The target is an SGNH hydrolase-type esterase domain-containing protein from Nocardia brasiliensis: MSAPGLVALGDSFVEGRGDAAAGGGYRGWVPRLGGQLGLRPAVVRNFGTHGATTTAVLEQQLRLAVSTRASLYGVVVGVNDLVSDFDATRFERNLETLFGTLRAAGATVFTASYPDIPARLPVPDKFRALLRERFVFANTVLADVTAATGTLLLDIAATPEWEQPQVWTADGLHPSSLGHHLFACGAAELIASRTATTVAA

The starting design is a 76-residue minibinder: SAWKELSKKEKQKFIKDMYKANFGDSKDKKAKKLGKKLASSDDFSEEEIEELLQELLDLLKKFQIELYAIAKNLVD

In silico complex, binder last:
Amino acid sequence: MSAPGLVALGDSFVEGRGDAAAGGGYRGWVPRLGGQLGLRPAVVRNFGTHGATTTAVLEQQLRLAVSTRASLYGVVVGVNDLVSDFDATRFERNLETLFGTLRAAGATVFTASYPDIPARLPVPDKFRALLRERFVFANTVLADVTAATGTLLLDIAATPEWEQPQVWTADGLHPSSLGHHLFACGAAELIASRTATTVAA
Amino acid sequence: SAWKELSKKEKQKFIKDMYKANFGDSKDKKAKKLGKKLASSDDFSEEEIEELLQELLDLLKKFQIELYAIAKNLVD
Repeated sequence: MSAPGLVALGDSFVEGRGDAAAGGGYRGWVPRLGGQLGLRPAVVRNFGTHGATTTAVLEQQLRLAVSTRASLYGVVVGVNDLVSDFDATRFERNLETLFGTLRAAGATVFTASYPDIPARLPVPDKFRALLRERFVFANTVLADVTAATGTLLLDIAATPEWEQPQVWTADGLHPSSLGHHLFACGAAELIASRTATTVAA
Repeated sequence: SAWKELSKKEKQKFIKDMYKANFGDSKDKKAKKLGKKLASSDDFSEEEIEELLQELLDLLKKFQIELYAIAKNLVD
């Protein structure tokens, strides 16, 4: 019985919203990354759930994800906390628990920084400004937690391509098919560079 | 709430922007009806704004649109 090659946890980014599949449902970056890593679909598992917060991922996804004993986990979650259920202390604690637990299991784990989603949301400027402050805080926390746990960080918040309108759908919240493609490519490169570094050391 | 701090103009703009982002090309009868109401004026009364907001929220919830949570957080 083989463990999965890739297990993904998170929200609608991980579910693949914005990247509709030909047969219905969503494709997204998870199966795209699986393909680039040479993984068969049968060994790629996606827990991504529309609307999930960090609390929801801890309560509804983490235990099942750990039980798979996967060698590689992709985790993207937090935007729903930042835009609706925000408690700074709980957010930080949840990320520490999430990444700490997966890393303690011995797996390779990667995540992504939070891009400037507030820029594109259909919200008033004062609320946009509040959200941007939350995103700055969240990226600081994420940088600290990923460094402390040895989690790989794909820094899309600092990547100019993620400012382009065609990377996003009209709702300003979900990446387009192009956005999901770019994410998969960036993740594959991040993972490959970690493998090369580990071998050379 | 952030809603209480908004001017009448800002409230109207929010409702129109949220509608456009989620229902601009919708074929749903209620969504189209709301669009026509929003296009009919640039100067709604406070009472009309609250009614339009509720219609918008009901549509966002009905169609399980993720931005519903954001809109609700703003108005709560």

All structures and effects on binding here are computed, with nothing measured in an assay.

The site has a polar side, around target Ser12, His50, Asn80, Asp171 and His174, and a largely nonpolar side, around Val83, Leu121 to Pro124, and Phe127. Binder helix 4 spans both, with Glu66 and Asn73 making hydrogen bonds and Leu67, Ile70 and Leu74 supplying packing. Binder Leu6, in a loop, and Phe14, Met18 and Ala21, in helix 1, cover the target's Pro122 to Pro124 stretch. Each step is compared with the parent, the best design so far.

With F14M introduced, the predicted affinity for the target falls. Binder Phe14 lies across target Pro122, Val123 and Pro124, whereas methionine reaches only Pro124, and helix 4 loses some packing too. A broad ring probably covers this proline-rich loop better than a flexible chain. The parent stays.

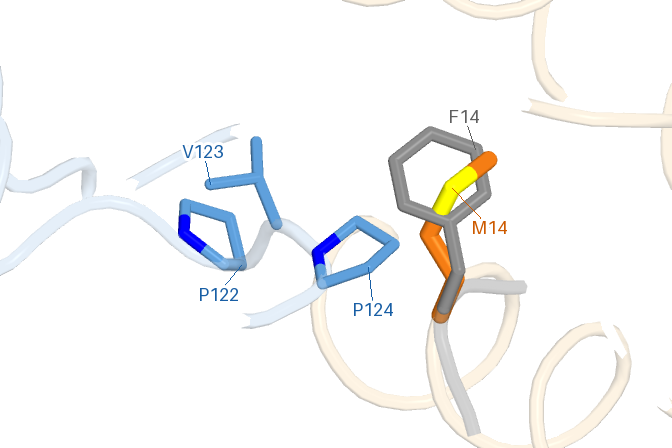
F14M, with the old side chain in gray, the new one in orange, and target Pro122, Val123 and Pro124 in blue. The close-ups each come from a single predicted structure, whose polar contacts are dashed; a bond that most other predictions lack is treated as absent in the text.

Were the binder to take on F14Y+D17E+I70K, the expected result would be a large loss of binding. The variant cannot be placed reliably, so its contacts are unknown. In the parent, Ile70 sits against target Val83, Leu121 and Phe127, where a charged lysine would plausibly be costly. The helix 1 swaps near target Pro122 may share the blame, and none is kept.

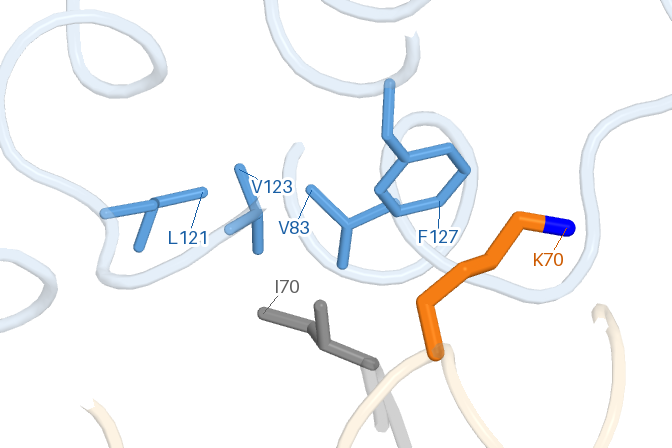
I70K, with the variant laid onto the parent's pose, beside target Val83, Leu121, Val123 and Phe127.

L74N greatly weakens predicted binding. Binder Leu74 rests on target Pro124 and Phe127, and with asparagine no trustworthy bound arrangement emerges. The two side chains are similar in size, which suggests that the trouble is a polar amide facing a nonpolar surface. Leucine stays.

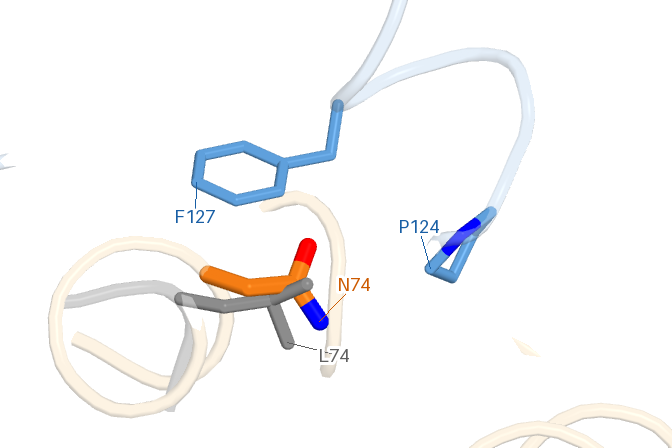
L74N beside target Pro124 and Phe127.

The A2F variant is predicted to bind the target better. In its loop, binder Ala2 only grazes target Phe127, while phenylalanine lies against Pro124, Lys126 and Phe127. Binder Asp17 also gains contact with target Pro122. The ring seems to cover nonpolar surface beyond a methyl group's reach, and this variant becomes the parent.

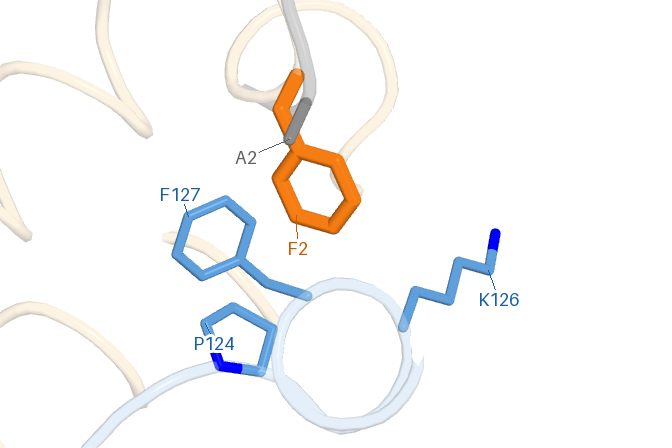
A2F beside target Pro124, Lys126 and Phe127.

With L67Y introduced, the modelled affinity falls. Tyrosine keeps the leucine's contacts with target Pro122, Asp171 and Leu173, adds Leu121, and hydrogen-bonds to the Asp171 backbone. Binder Ile70 and Asn73 gain contacts as well, although binder Asp17 leaves target Pro122. These mostly richer contacts do not explain the loss, and the swap is set aside.

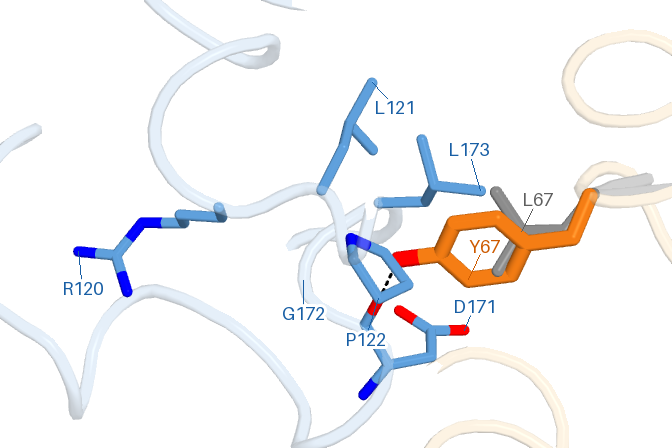
L67Y among target Leu121, Pro122, Asp171 and Leu173.

Were the binder to take on E66D, the prediction would be little change in binding. Binder Glu66 hydrogen-bonds to target Ser12, His174 and the Gly51 backbone. The shorter aspartate keeps the Ser12 and His174 bonds and trades Gly51 for His50, while the backbone of binder Gln64 finds target Arg17. Gains and losses may cancel here. The parent keeps glutamate.

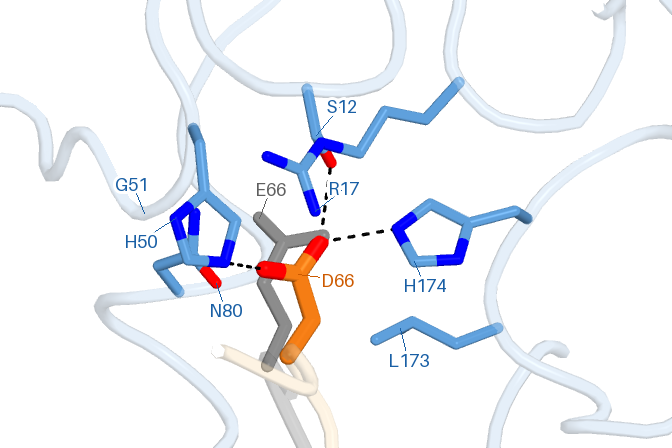
E66D among target Ser12, Arg17, His50, Gly51 and His174.

L6I+F14L+Q64K sharply weakens computed binding. Binder Ile6 loses the hold that leucine has on target Pro124, while binder Leu14 still meets target Val123 and Pro124. In the loop before helix 4, Lys64 makes backbone hydrogen bonds to target Arg17 and His50, but other contacts with target Pro122 and Asp171 disappear. Thinner packing may be responsible, though no single swap is isolated. All are dropped.

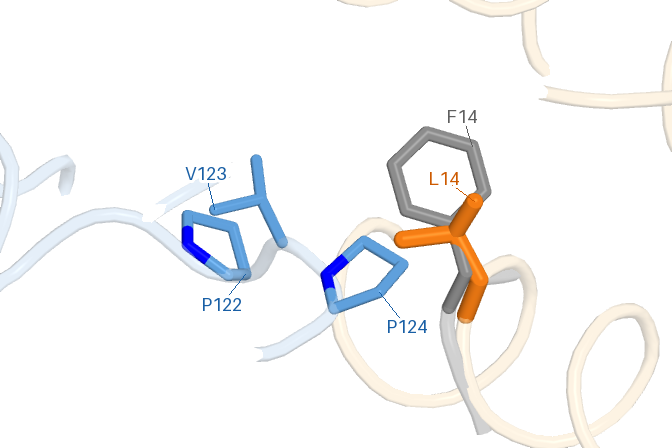
F14L beside target Pro122, Val123 and Pro124.

The I65A variant binds the target better in the prediction. Binder Ile65, in helix 4, has no lasting target contact, and alanine merely brushes target His50. Nearby, binder Gln64 gains a hydrogen bond to target Asp171, and binder Glu66 and Asn73 reach target Asn80 and Phe127 respectively, although some packing on target Pro122 and His174 goes. A smaller side chain may let its neighbours settle more favorably. Ala65 is carried forward.

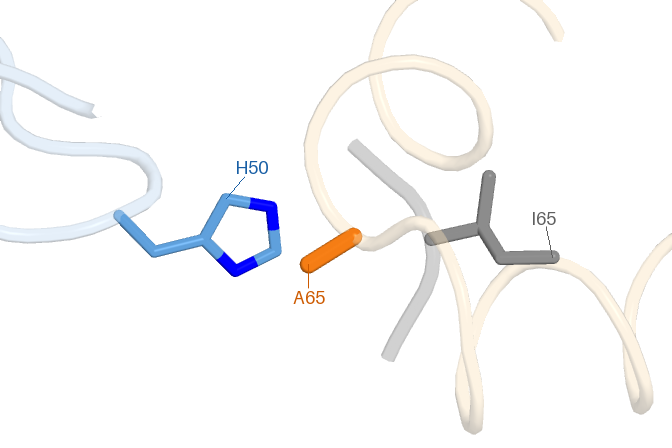
I65A beside target His50.

With Q64N+L67Y+A69N introduced, the predicted affinity rises. Binder Asn64 preserves the hydrogen bond to target Asp171, and binder Tyr67 again adds target Leu121 and the Asp171 backbone bond. Where binder Ala69 hardly reaches the target from helix 4, asparagine hydrogen-bonds to target Asn80 and leans on Ser84. Since L67Y alone fares worse in an earlier parent, its value may depend on its surroundings. The credit for this step belongs to the whole set, which enters the parent.

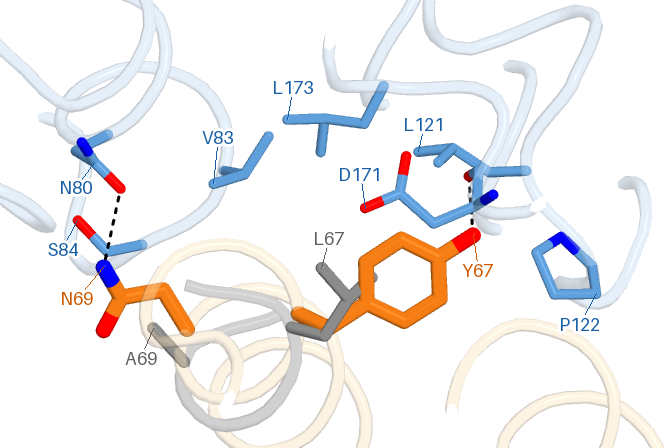
L67Y and A69N with target Asn80, Ser84, Leu121, Pro122, Asp171 and Leu173.

Were the binder to take on F63Y+E66N+I70V, a loss of binding would be expected. Binder position 63, in helix 3, scarcely meets the target with either ring, and binder Val70 keeps the isoleucine's partners, target Val83 and Leu121. Binder Asn66 still hydrogen-bonds to target Asn80 and His174 but loses Ser12 and the Gly51 backbone. That makes the shorter, neutral amide a likely but unproven cause. The parent stands.

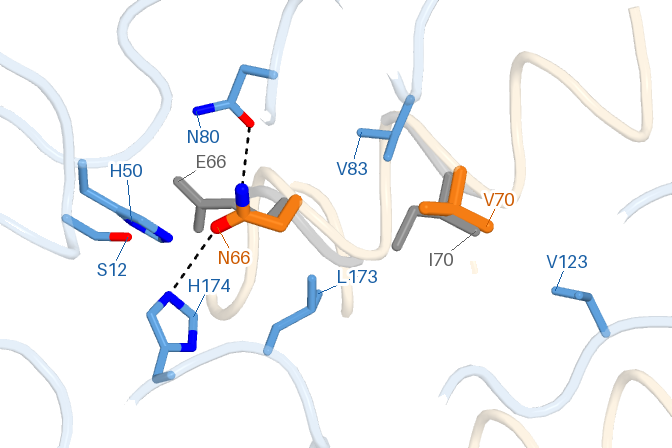
E66N and I70V with target Ser12, Asn80, Val83, Leu173 and His174.

F2Y has essentially no effect on predicted binding. Either ring lies against target Lys126, Phe127 and Leu130, and the added hydroxyl makes no hydrogen bond to the target. The ring itself appears to be what counts, and the parent retains Phe2.

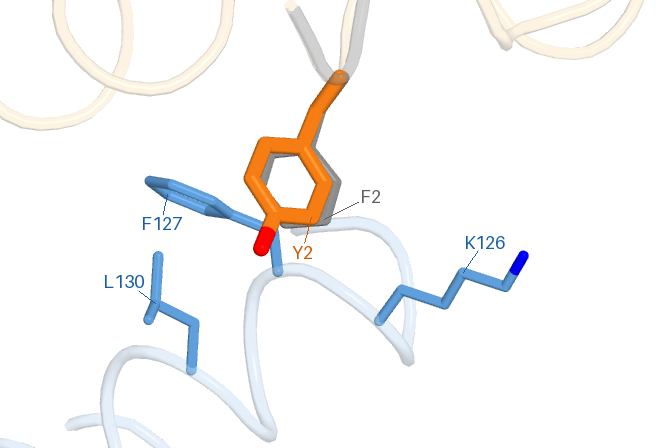
F2Y beside target Lys126, Phe127 and Leu130.

The N64S variant is computed to bind the target worse. Binder Asn64 hydrogen-bonds to target Asp171, whereas serine finds no stable partner, probably because it is too short. Binder Glu66 also loses its bonds to target Asn80 and the Gly51 backbone, so the loop may help position helix 4. Asparagine stays.

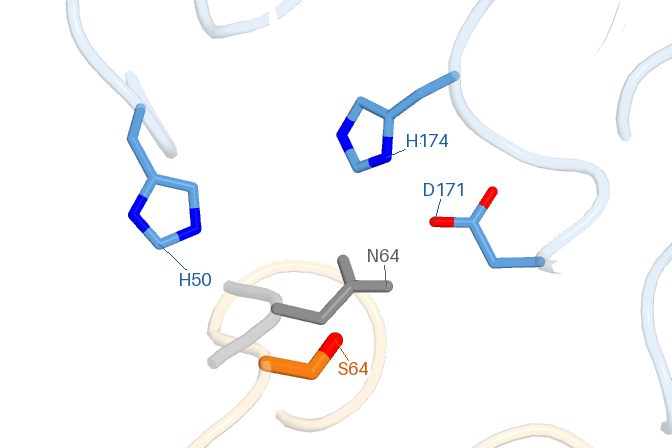
N64S near target His50, Asp171 and His174.

With Y67F introduced, the modelled affinity drops. Phenylalanine keeps the packing against target Leu121, Pro122, Asp171 and Leu173, but lacks the hydroxyl that bonds to the Asp171 backbone. Binder Glu66 also lets go of target Asn80. Because only the hydroxyl differs, this step argues that it is useful in this parent, which keeps Tyr67.

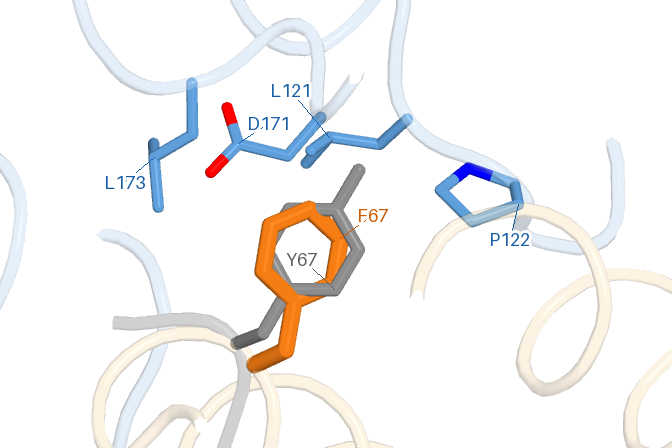
Y67F among target Leu121, Pro122, Asp171 and Leu173.

Were the binder to take on D25K+N64Q+A65I, the predicted result would be a steep loss of binding. Binder position 25, in a loop, has no regular target contact before or after. Binder Ile65 presses on target His50 and Gly51 but lacks alanine's backbone bond to His50. Binder Gln64 misses the bond to target Asp171, and binder Glu66 loses those to target Gly51 and Asn80. Glutamine can bond to Asp171 when alanine is its neighbour, so bulk at 65 is a reasonable suspect, though not isolated here. The set is discarded.

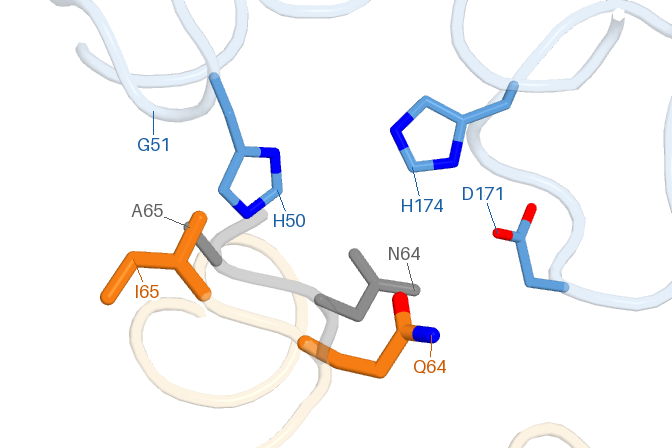
A65I and N64Q with target His50, Gly51, Asp171 and His174.

Y67K severely weakens predicted binding. Lysine still bonds to the backbone of target Asp171 and touches Leu173, but gives up the ring's contacts with Leu121 and Pro122. Binder Asn64 also loses its bond to target Asp171. A positive charge near an aspartate apparently cannot replace that packing, and tyrosine remains.

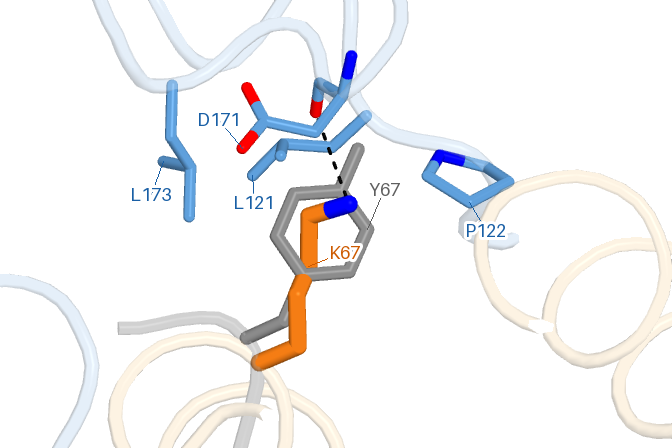
Y67K among target Leu121, Pro122, Asp171 and Leu173.

The L74I variant is expected to bind the target worse. Isoleucine retains target Pro124 and Phe127 and even adds Val123, yet two turns away binder Glu66 loses its hydrogen bonds to target Asn80 and His174. Branching close to the backbone may shift how helix 4 sits. The parent keeps leucine.

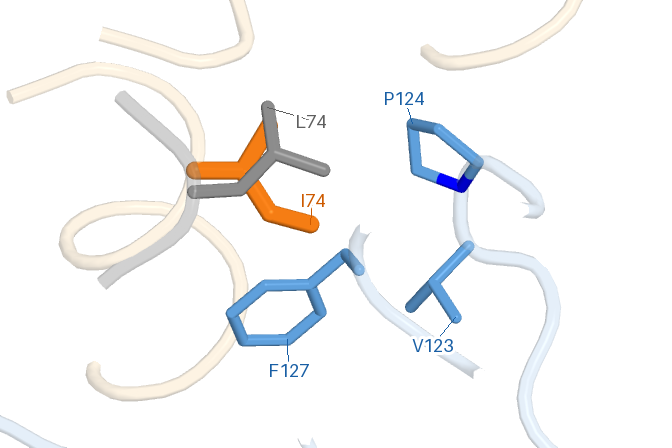
L74I beside target Val123, Pro124 and Phe127.

With A65D introduced, the computed affinity falls. Binder Ala65 nestles against target His50 and bonds to it through the backbone, while aspartate only skims it. Binder Asn64 and Asn69 lose their bonds to target Asp171 and Asn80 respectively, and binder Glu66 shifts its packing. As with isoleucine, a larger residue here seems to unsettle its neighbours. Alanine stays.

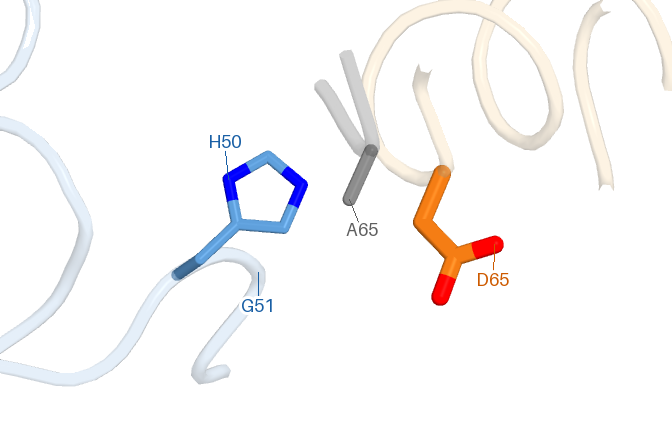
A65D beside target His50 and Gly51.

Were the present parent to take on E66D, the result would be a predicted loss of binding. Aspartate keeps the hydrogen bonds to target Ser12, Asn80, His174 and the Gly51 backbone, losing only the packing on Asn80. The same swap is neutral in an earlier parent that lacks this contact, so glutamate's length may matter more once Asn80 is engaged. Glutamate is retained.

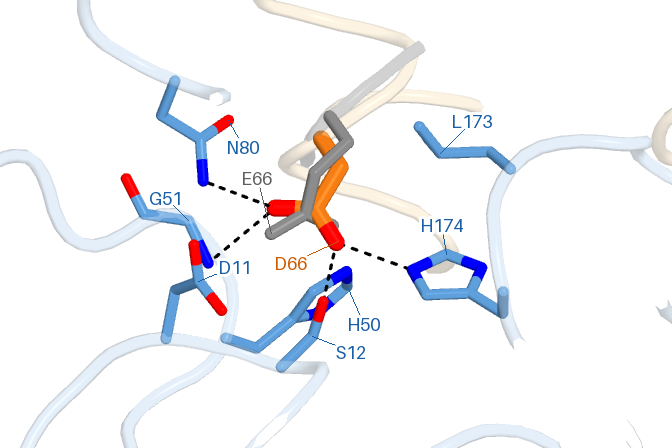
E66D among target Ser12, Gly51, Asn80, Leu173 and His174.

The best design overall carries A2F+Q64N+I65A+L67Y+A69N. It is predicted to bind far better than the start, and its interface is modelled with confidence.

Its sequence is: SFWKELSKKEKQKFIKDMYKANFGDSKDKKAKKLGKKLASSDDFSEEEIEELLQELLDLLKKFNAEYYNIAKNLVD

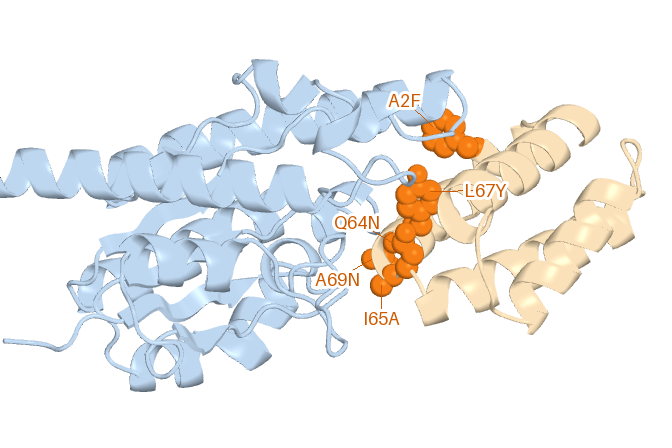
The whole final complex, with the target in pale blue, the binder in pale orange, and side chains that differ from the start as orange spheres.

On the polar side of this target, the predictions favor a hydrogen-bond network centred on binder Glu66, whose long acidic side chain reaches target Ser12, Gly51, Asn80 and His174. Around it they favor a small Ala65 beside target His50 and, as a set, binder Asn64 and Tyr67 at target Asp171 with binder Asn69 at target Asn80. In that setting, Tyr67 appears to need both its ring and its hydroxyl.

On the nonpolar side, they favor an aromatic ring at binder position 2, Leu74 against target Pro124 and Phe127, and a hydrophobic residue such as Ile70 against target Val83 and Leu121, though position 70 is only varied alongside other swaps. Binder Leu6, Asp17, Met18 and Asn73 complete the interface. Binder Phe14 is preferred to methionine early on, although it is not among the final contacts.

The predictions disfavor polar or beta-branched replacements at binder position 74, bulk or negative charge at 65, a shorter side chain at 66 in the final setting, serine at 64 and lysine at 67. They also caution against choosing a swap for its added contacts alone, especially if it disturbs the network around binder Glu66.